# Editing a minibinder against a Moraxella HEPN domain protein

The target was a HEPN domain-containing protein from Moraxella.

Target sequence: MSVTTTDLHESINLLFGDIDSTSSEALWRAYINRSYYAVFHELRLAMEQADISTNQYKTGTHDNLYMILDEMAVRDKPIKKLALQFKDFLKKRHKSDYKLHEHITWTDVVMAQKYARELPELIAKYIK

Starting binder sequence: SERRERIMRALENLMDDFEVIAEMYVDMIEEFDLTGEDIADLLRQARERMESKLERFMRFVREQ

A model of the two together, with the target as the first chain:
Amino acid sequence: MSVTTTDLHESINLLFGDIDSTSSEALWRAYINRSYYAVFHELRLAMEQADISTNQYKTGTHDNLYMILDEMAVRDKPIKKLALQFKDFLKKRHKSDYKLHEHITWTDVVMAQKYARELPELIAKYIK
Amino acid sequence: SERRERIMRALENLMDDFEVIAEMYVDMIEEFDLTGEDIADLLRQARERMESKLERFMRFVREQ
């Protein structure tokens, strides 16, 4: 393994440690992008380790992970939290990457910060 | 009947969704030192997520 997801999170903390409500929207978009992908790879690797196929649906890889989580979440509140956080993180990353005419708010960054902190714990605990 | 049971399970799942969404957003409001404008934005997002879940449930019921 050349780079771990822990290495990715450490890099993000170094690069974006001072981000706040006065930072530029472009910086906010970069943070959301990088922090999402660290979590995305963490989820993908955890599913592979658990022998959960990550290509169950005829769609892209990101949507596959979300749809798998959504199915697992039926009547399972801890997994619902994981699925809801991941889905919203994916949505915010998509907006940050592609919707240049729309605004990213500080609230979006705050939510992404919470997701980046909590999703690794939820993944480690419930994706087995 | 099987139809009633499917609808009731979907309703219970919807109520679980609302509880989890509400808890997530309350936790954010408590954890971060947010302005009133930021809190209003969070509440708007919470409403949108709950509305999306409700719409999905209603479509499911119509299809049963």
């Amino acid at each position: 393994m050349s780079v771990t997801t822990t290495d990715l999170h450490e890099s993000i903390n170094l690069l974006f440690g001072d981000i706040d409500s006065t930072s530029s929207e472009a910086l906010w978009r970069a943070y959301i992008n990088r922090s999402y992908y660290a979590v995305f790879h963490e989820l993908r690797l955890a599913m592979e380790q658990a022998d959960i196929s990550t290509n169950q649906y005829k769609t892209g890889t990101h949507d596959n992970l979300y749809m798998i989580l959504d199915e697992m979440a039926v009547r399972d509140k801890p997994i619902k939290k994981l699925a809801l956080q991941f889905k919203d993180f994916l949505k915010k990353r998509h907006k940050s990457d592609y919707k240049l005419h729309e605004h990213i708010t500080w609230t979006d960054v705050v939510m992404a910060q919470k997701y980046a902190r909590e999703l690794p714990e939820l993944i480690a605990k419930y994706i087995k | 009947s099987e139809r009633r049971e499917r609808i009731m399970r979907a309703l219970e799942n919807l109520m679980d969704d609302f509880e989890v969404i509400a808890e997530m957003y309350v936790d954010m409001i408590e954890e971060f030192d947010l302005t009133g404008e930021d809190i209003a934005d969070l509440l708007r997002q919470a409403r949108e997520r709950m509305e999306s879940k409700l719409e999905r449930f209603m479509r499911f019921v119509r299809e049963q």

All structures and changes in binding were predicted by computation, and none was confirmed by measurement.

## Trial 1: V26L and F32Y

The binder was changed by V26L and F32Y, with no net effect on predicted binding. Position 26, in binder helix 1, had no stable target contact as either residue. In the binder's loop, Y32 kept the packing of F32 against target V110 and K114, and added a hydrogen bond to target R117. The starting sequence remained the working design.

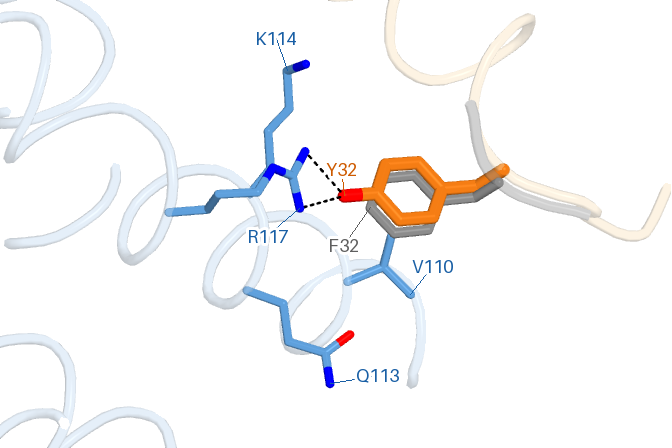
F32Y beside target V110, Q113, K114 and R117, with the old side chain gray, the new one orange and target residues blue. Here and below, any dashes link polar atoms that lie close in one sampled model; a bond that most other predictions lack is treated as absent in the text.

## Trial 2: F32Y

Relative to the working design, F32Y alone did not appreciably alter the predicted association. The hydrogen bond to target R117 formed again, but perhaps merely replaced bonds to water. The binder kept F32.

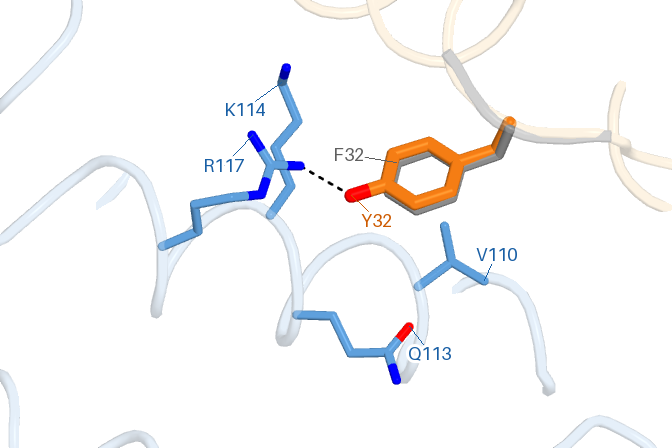
F32Y with target V110, Q113, K114 and R117.

## Trial 3: E31R and D38K

With E31R and D38K made, binding was expected to be about the same. In binder helix 1, E31 had formed salt bridges with target K114 and R117 while lying near the like charge of E118. Arginine reversed the arrangement, pairing with E118 but facing two positive neighbors. Position 38, in binder helix 2, only grazed the target before and after. Neither edit was kept.

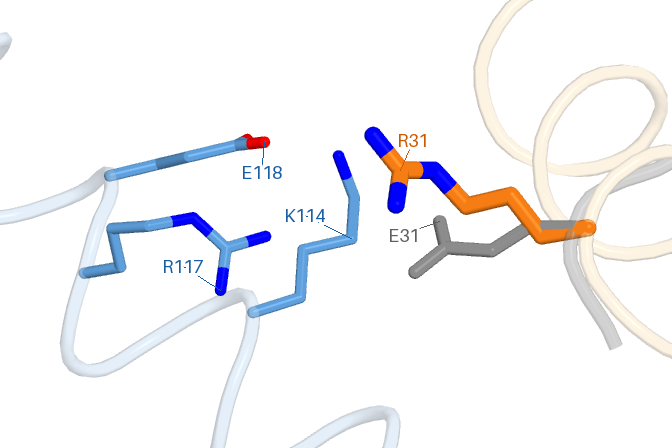
E31R near target K114, R117 and E118, with the old binder laid onto the new pose.

## Trial 4: E31L

What E31L did to predicted binding was essentially nothing. Leucine gave up both salt bridges, but rested against target K114 and removed the repulsion with target E118. These effects may have canceled, and the binder kept E31.

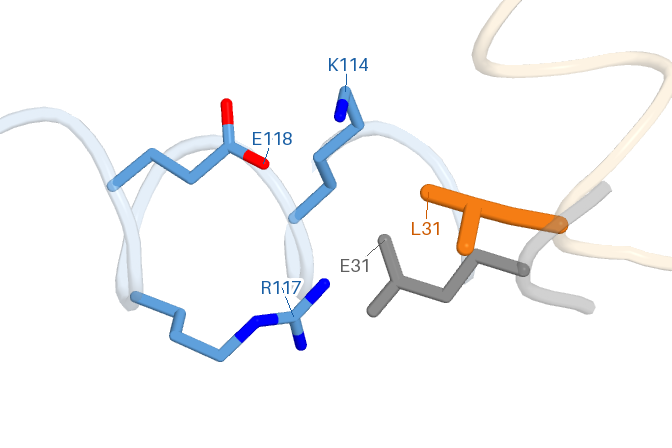
E31L with target K114, R117 and E118.

## Trial 5: Q45Y

The takeaway for Q45Y was that predicted binding improved. In binder helix 2, Q45 had hydrogen-bonded to target K92. Tyrosine bonded to target D108 instead and lay against M111, so it may have helped by adding nonpolar contact while retaining a polar tip. Neighboring contacts shifted too, with binder D38 replacing D41 as the hydrogen-bond partner of target T107. Q45Y entered the working design.

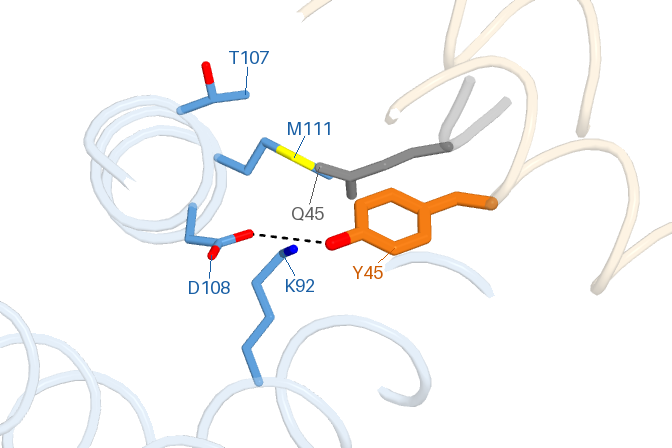
Q45Y among target K92, T107, D108 and M111.

## Trial 6: K53E

The binder was changed by K53E, and predicted binding suffered. K53, in binder helix 2, had formed a salt bridge with target D70, whereas glutamate only brushed target L84. Removing the positive partner of an acidic residue probably caused the setback, and the edit was dropped.

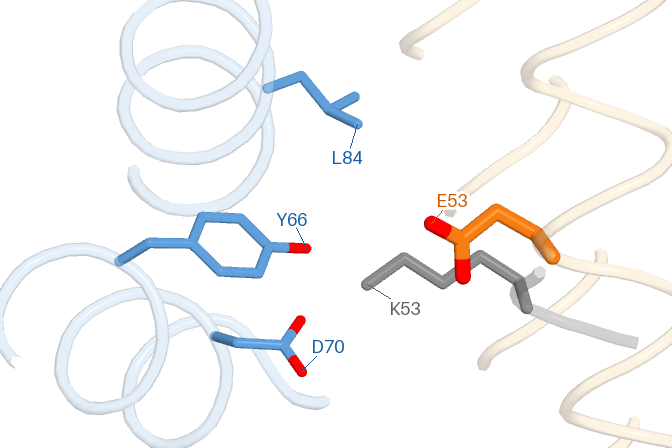
K53E with target Y66, D70 and L84.

## Trial 7: M24F

Relative to the working design, M24F left the modelled association about the same. In binder helix 1, methionine had leaned on target L84, and phenylalanine reached Q85 and Y115 as well. The broader contact brought no evident benefit, so the binder kept M24.

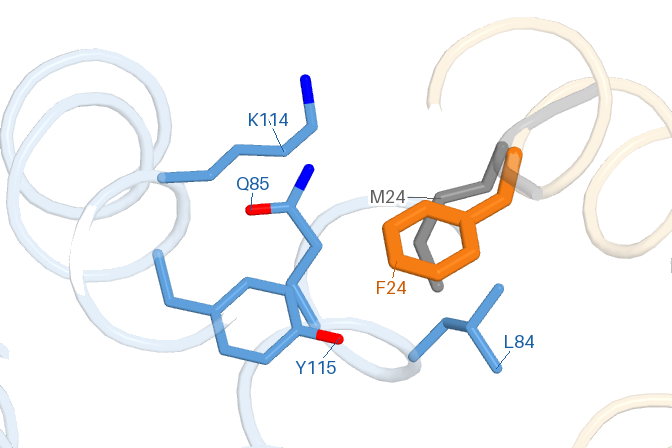
M24F among target L84, Q85, K114 and Y115.

## Trial 8: D17N and R56F

With D17N and R56F made, binding was expected to be compromised. In binder helix 1, N17 still touched target K80 but lacked the charge for aspartate's salt bridge. In helix 2, F56 lost arginine's bridge to target D70 and found no lasting partner. Either loss could have been responsible, and both edits were discarded.

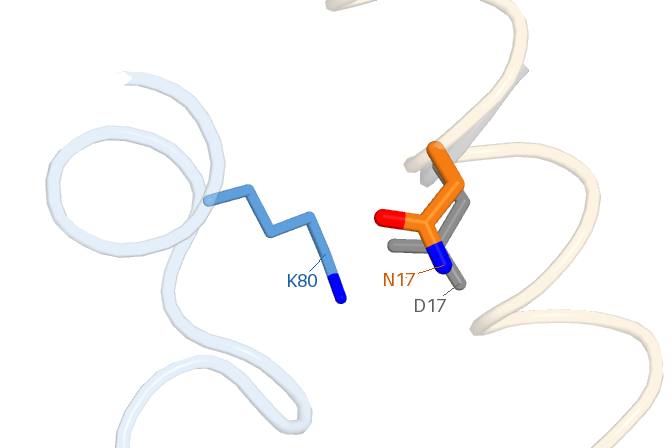
D17N beside target K80.

## Trial 9: R49F

What R49F did to predicted binding was improve it. In binder helix 2, R49 had touched target L84 and paired with D88, but sat near the positive K91. Phenylalanine lay against target L84, K87 and D88. Relief from repulsion, together with a ring covering leucine and the carbon stretch of a lysine, plausibly outweighed the lost salt bridge. R49F joined Q45Y in the working design.

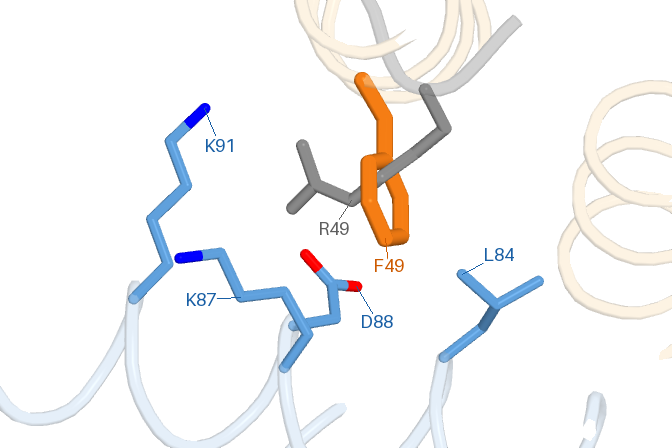
R49F among target L84, K87, D88 and K91.

## Trial 10: D27E

The takeaway for D27E was that predicted binding held steady. In binder helix 1, D27 had hardly reached target K81 and K114. The longer glutamate formed salt bridges with both, but also approached target E118, whose like charge may have offset them. The edit was not kept.

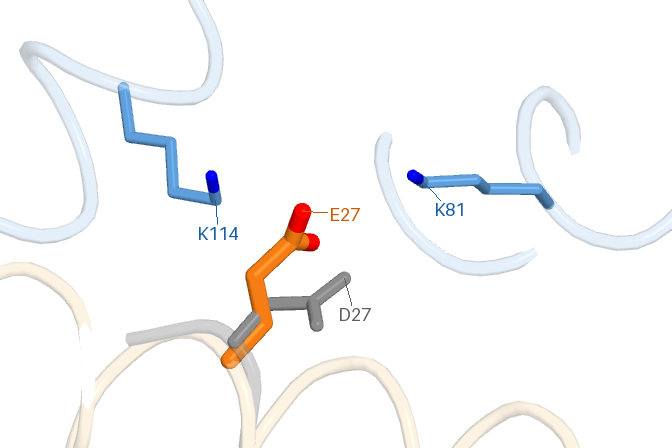
D27E with target K81 and K114.

## Trial 11: Y25K and E48Q

The binder was changed by Y25K and E48Q, and weaker predicted binding followed. In binder helix 1, Y25 had hydrogen-bonded to target D88 and packed against M111, while lysine made only glancing contact with D88. In helix 2, Q48 gained a hydrogen bond to target K91. Losing the tyrosine seemed the likelier cause, although neither edit was tried alone. Both were dropped.

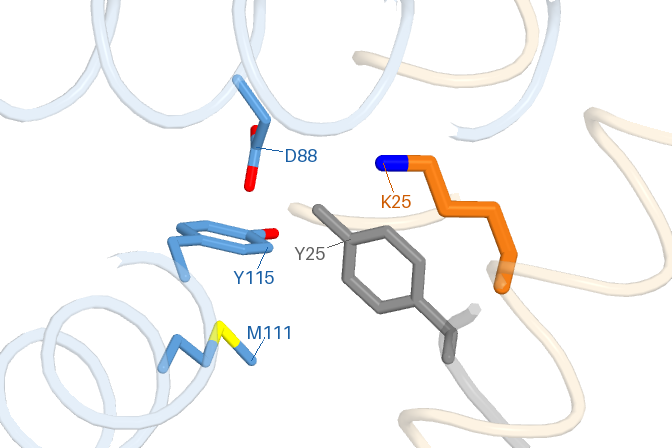
Y25K with target D88, M111 and Y115.

## Trial 12: M28A and Y45Q

Relative to the working design, M28A with Y45Q strengthened the predicted association. In binder helix 1, alanine retained methionine's contact with target M111 but no longer reached K114 or Y115. The restored Q45 hydrogen-bonded to target K92, T107 and D108, and binder D41 regained a bond to target T105.

Glutamine had earlier fared worse than tyrosine, so its value may have depended on its neighbors. A smaller residue at 28 perhaps let helix 2 settle differently, but neither edit could be credited alone. Both were carried forward.

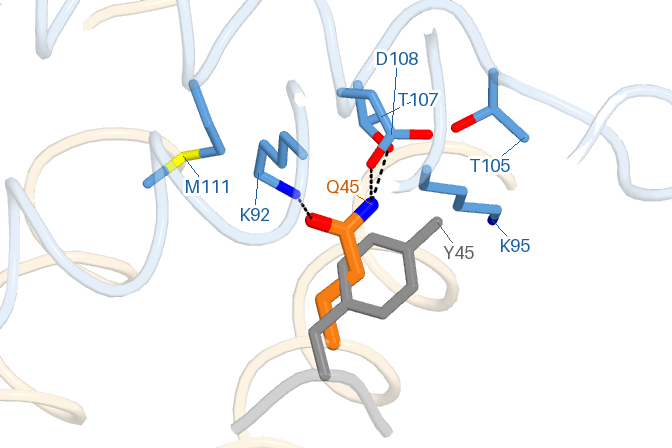
Y45Q among target K92, K95, T105, T107, D108 and M111.

## Trial 13: M24V

With M24V made, binding was expected to be largely untouched. Binder M24 now lay against target L84, Q85 and Y115, while valine met K81 and Y115. As with phenylalanine, the result suggested tolerance for different hydrophobic shapes. The working design kept methionine.

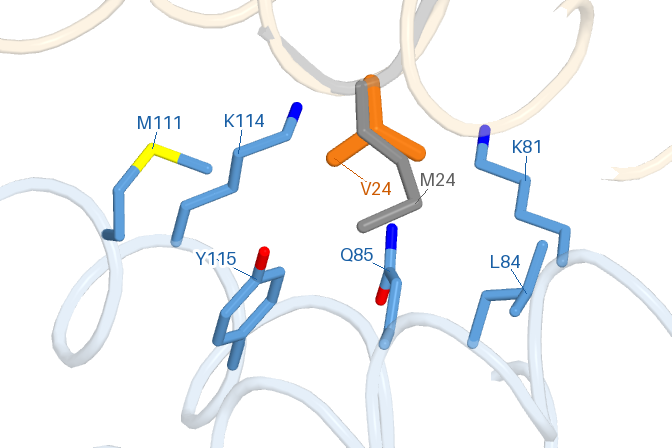
M24V among target K81, L84, Q85, M111, K114 and Y115.

## Trial 14: V20I and Q45I

What V20I and Q45I did to predicted binding was reduce it sharply. In binder helix 1, I20 contacted target K80, K81 and L84, just as valine had. Binder I45, whose side chain cannot hydrogen-bond, lost the links to target K92, T107 and D108. That loss was the more obvious explanation, though crowding at position 20 could not be excluded. Both edits were rejected.

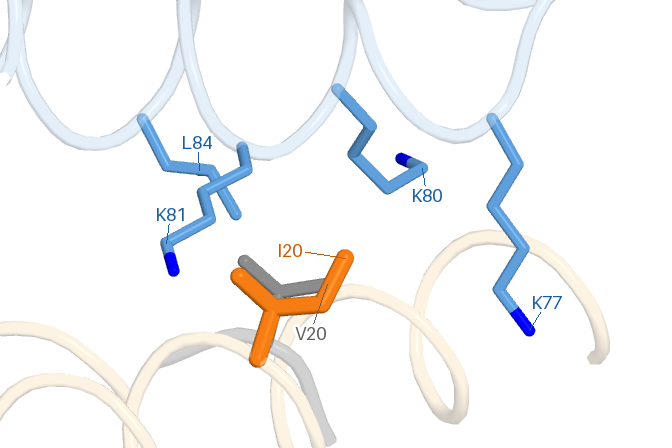
V20I with target K77, K80, K81 and L84.

## Trial 15: E19Y

The takeaway for E19Y was that modelled binding stayed level. In binder helix 1, glutamate's salt bridge to target K77 disappeared, and tyrosine made no consistent contact. That bridge apparently contributed little. The working design was unchanged.

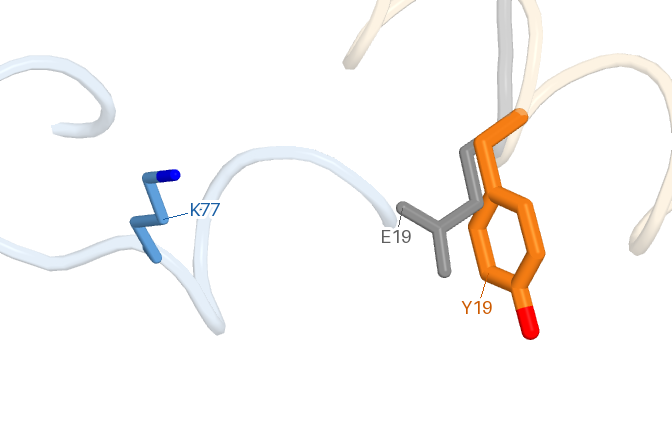
E19Y near target K77.

## Trial 16: N13L and D27E

The binder was changed by N13L and D27E, with no net effect predicted for binding. In binder helix 1, leucine lost asparagine's hydrogen bond to target K80 and only skimmed V74 and K80. E27 again bridged target K81 and K114 near E118. Since D27E had been neutral earlier, the lost hydrogen bond was probably dispensable. Neither edit was kept.

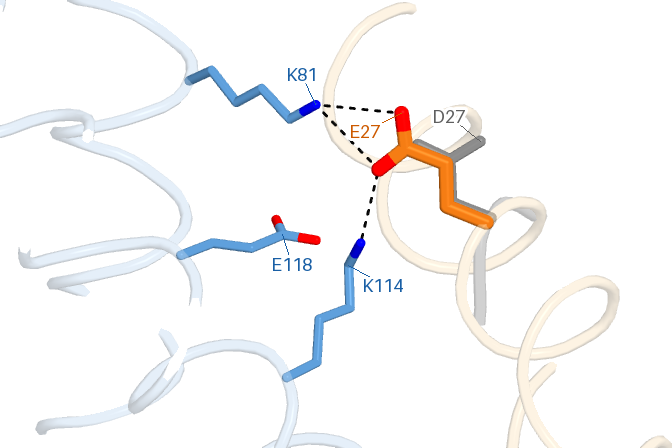
D27E with target K81, K114 and E118.

## Trial 17: D16Y and F32Y

Relative to the working design, D16Y with F32Y did not noticeably alter the predicted association. In binder helix 1, Y16 kept the contact with target K80 and added packing and a backbone hydrogen bond at K77, while binder E19 lost its bridge to that lysine. Y32 once more bonded to target R117. Both edits were set aside.

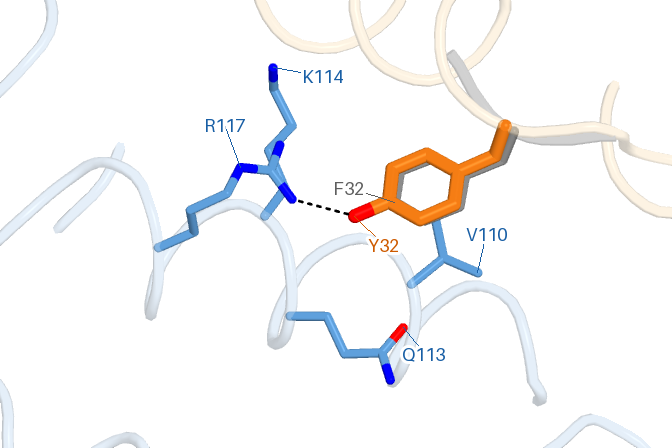
F32Y beside target V110, Q113, K114 and R117.

## The final design

The best design was the one from trial 12: SERRERIMRALENLMDDFEVIAEMYVDAIEEFDLTGEDIADLLRQAREFMESKLERFMRFVREQ

With position 45 back to glutamine, it differed from the start only by M28A and R49F. Its predicted binding was far better than the starting binder's, and its interface was modelled with confidence.

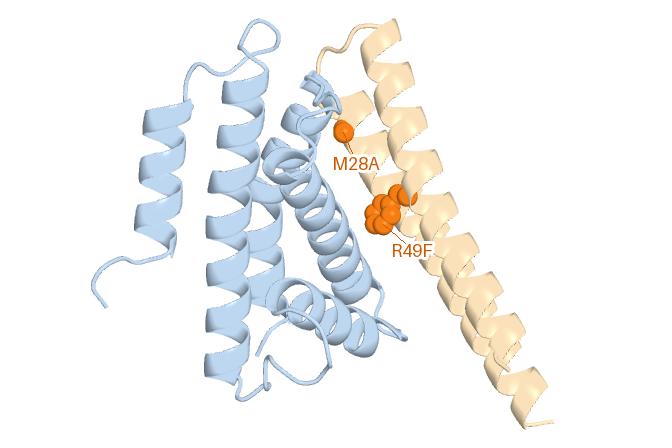
The final complex, with the target pale blue, the binder pale orange and side chains that differ from the start as orange spheres.

## What this target wants from a binder

The predictions favored two helices covering target L84 and M111, with polar contacts around them. Binder V20, M24 and F49 covered L84, while Y25, A28 and L42 met M111. The clearest preference was for phenylalanine over arginine at 49. At 45, the predictions favored a hydrogen-bonding side chain facing target K92, T107 and D108: tyrosine when the binder had M28, or glutamine alongside A28.

They also favored keeping binder K53 positive near target Y66 and D70, and avoiding glutamate there. Paired edits suggested, less firmly, keeping binder Y25 and the charges of D17 and R56. The combination most to avoid was isoleucine at both 20 and 45.

Binder positions 13, 16, 19, 24, 27, 31 and 32 tolerated the replacements tried, and extra salt bridges or hydrogen bonds among them were not enough to improve predicted binding.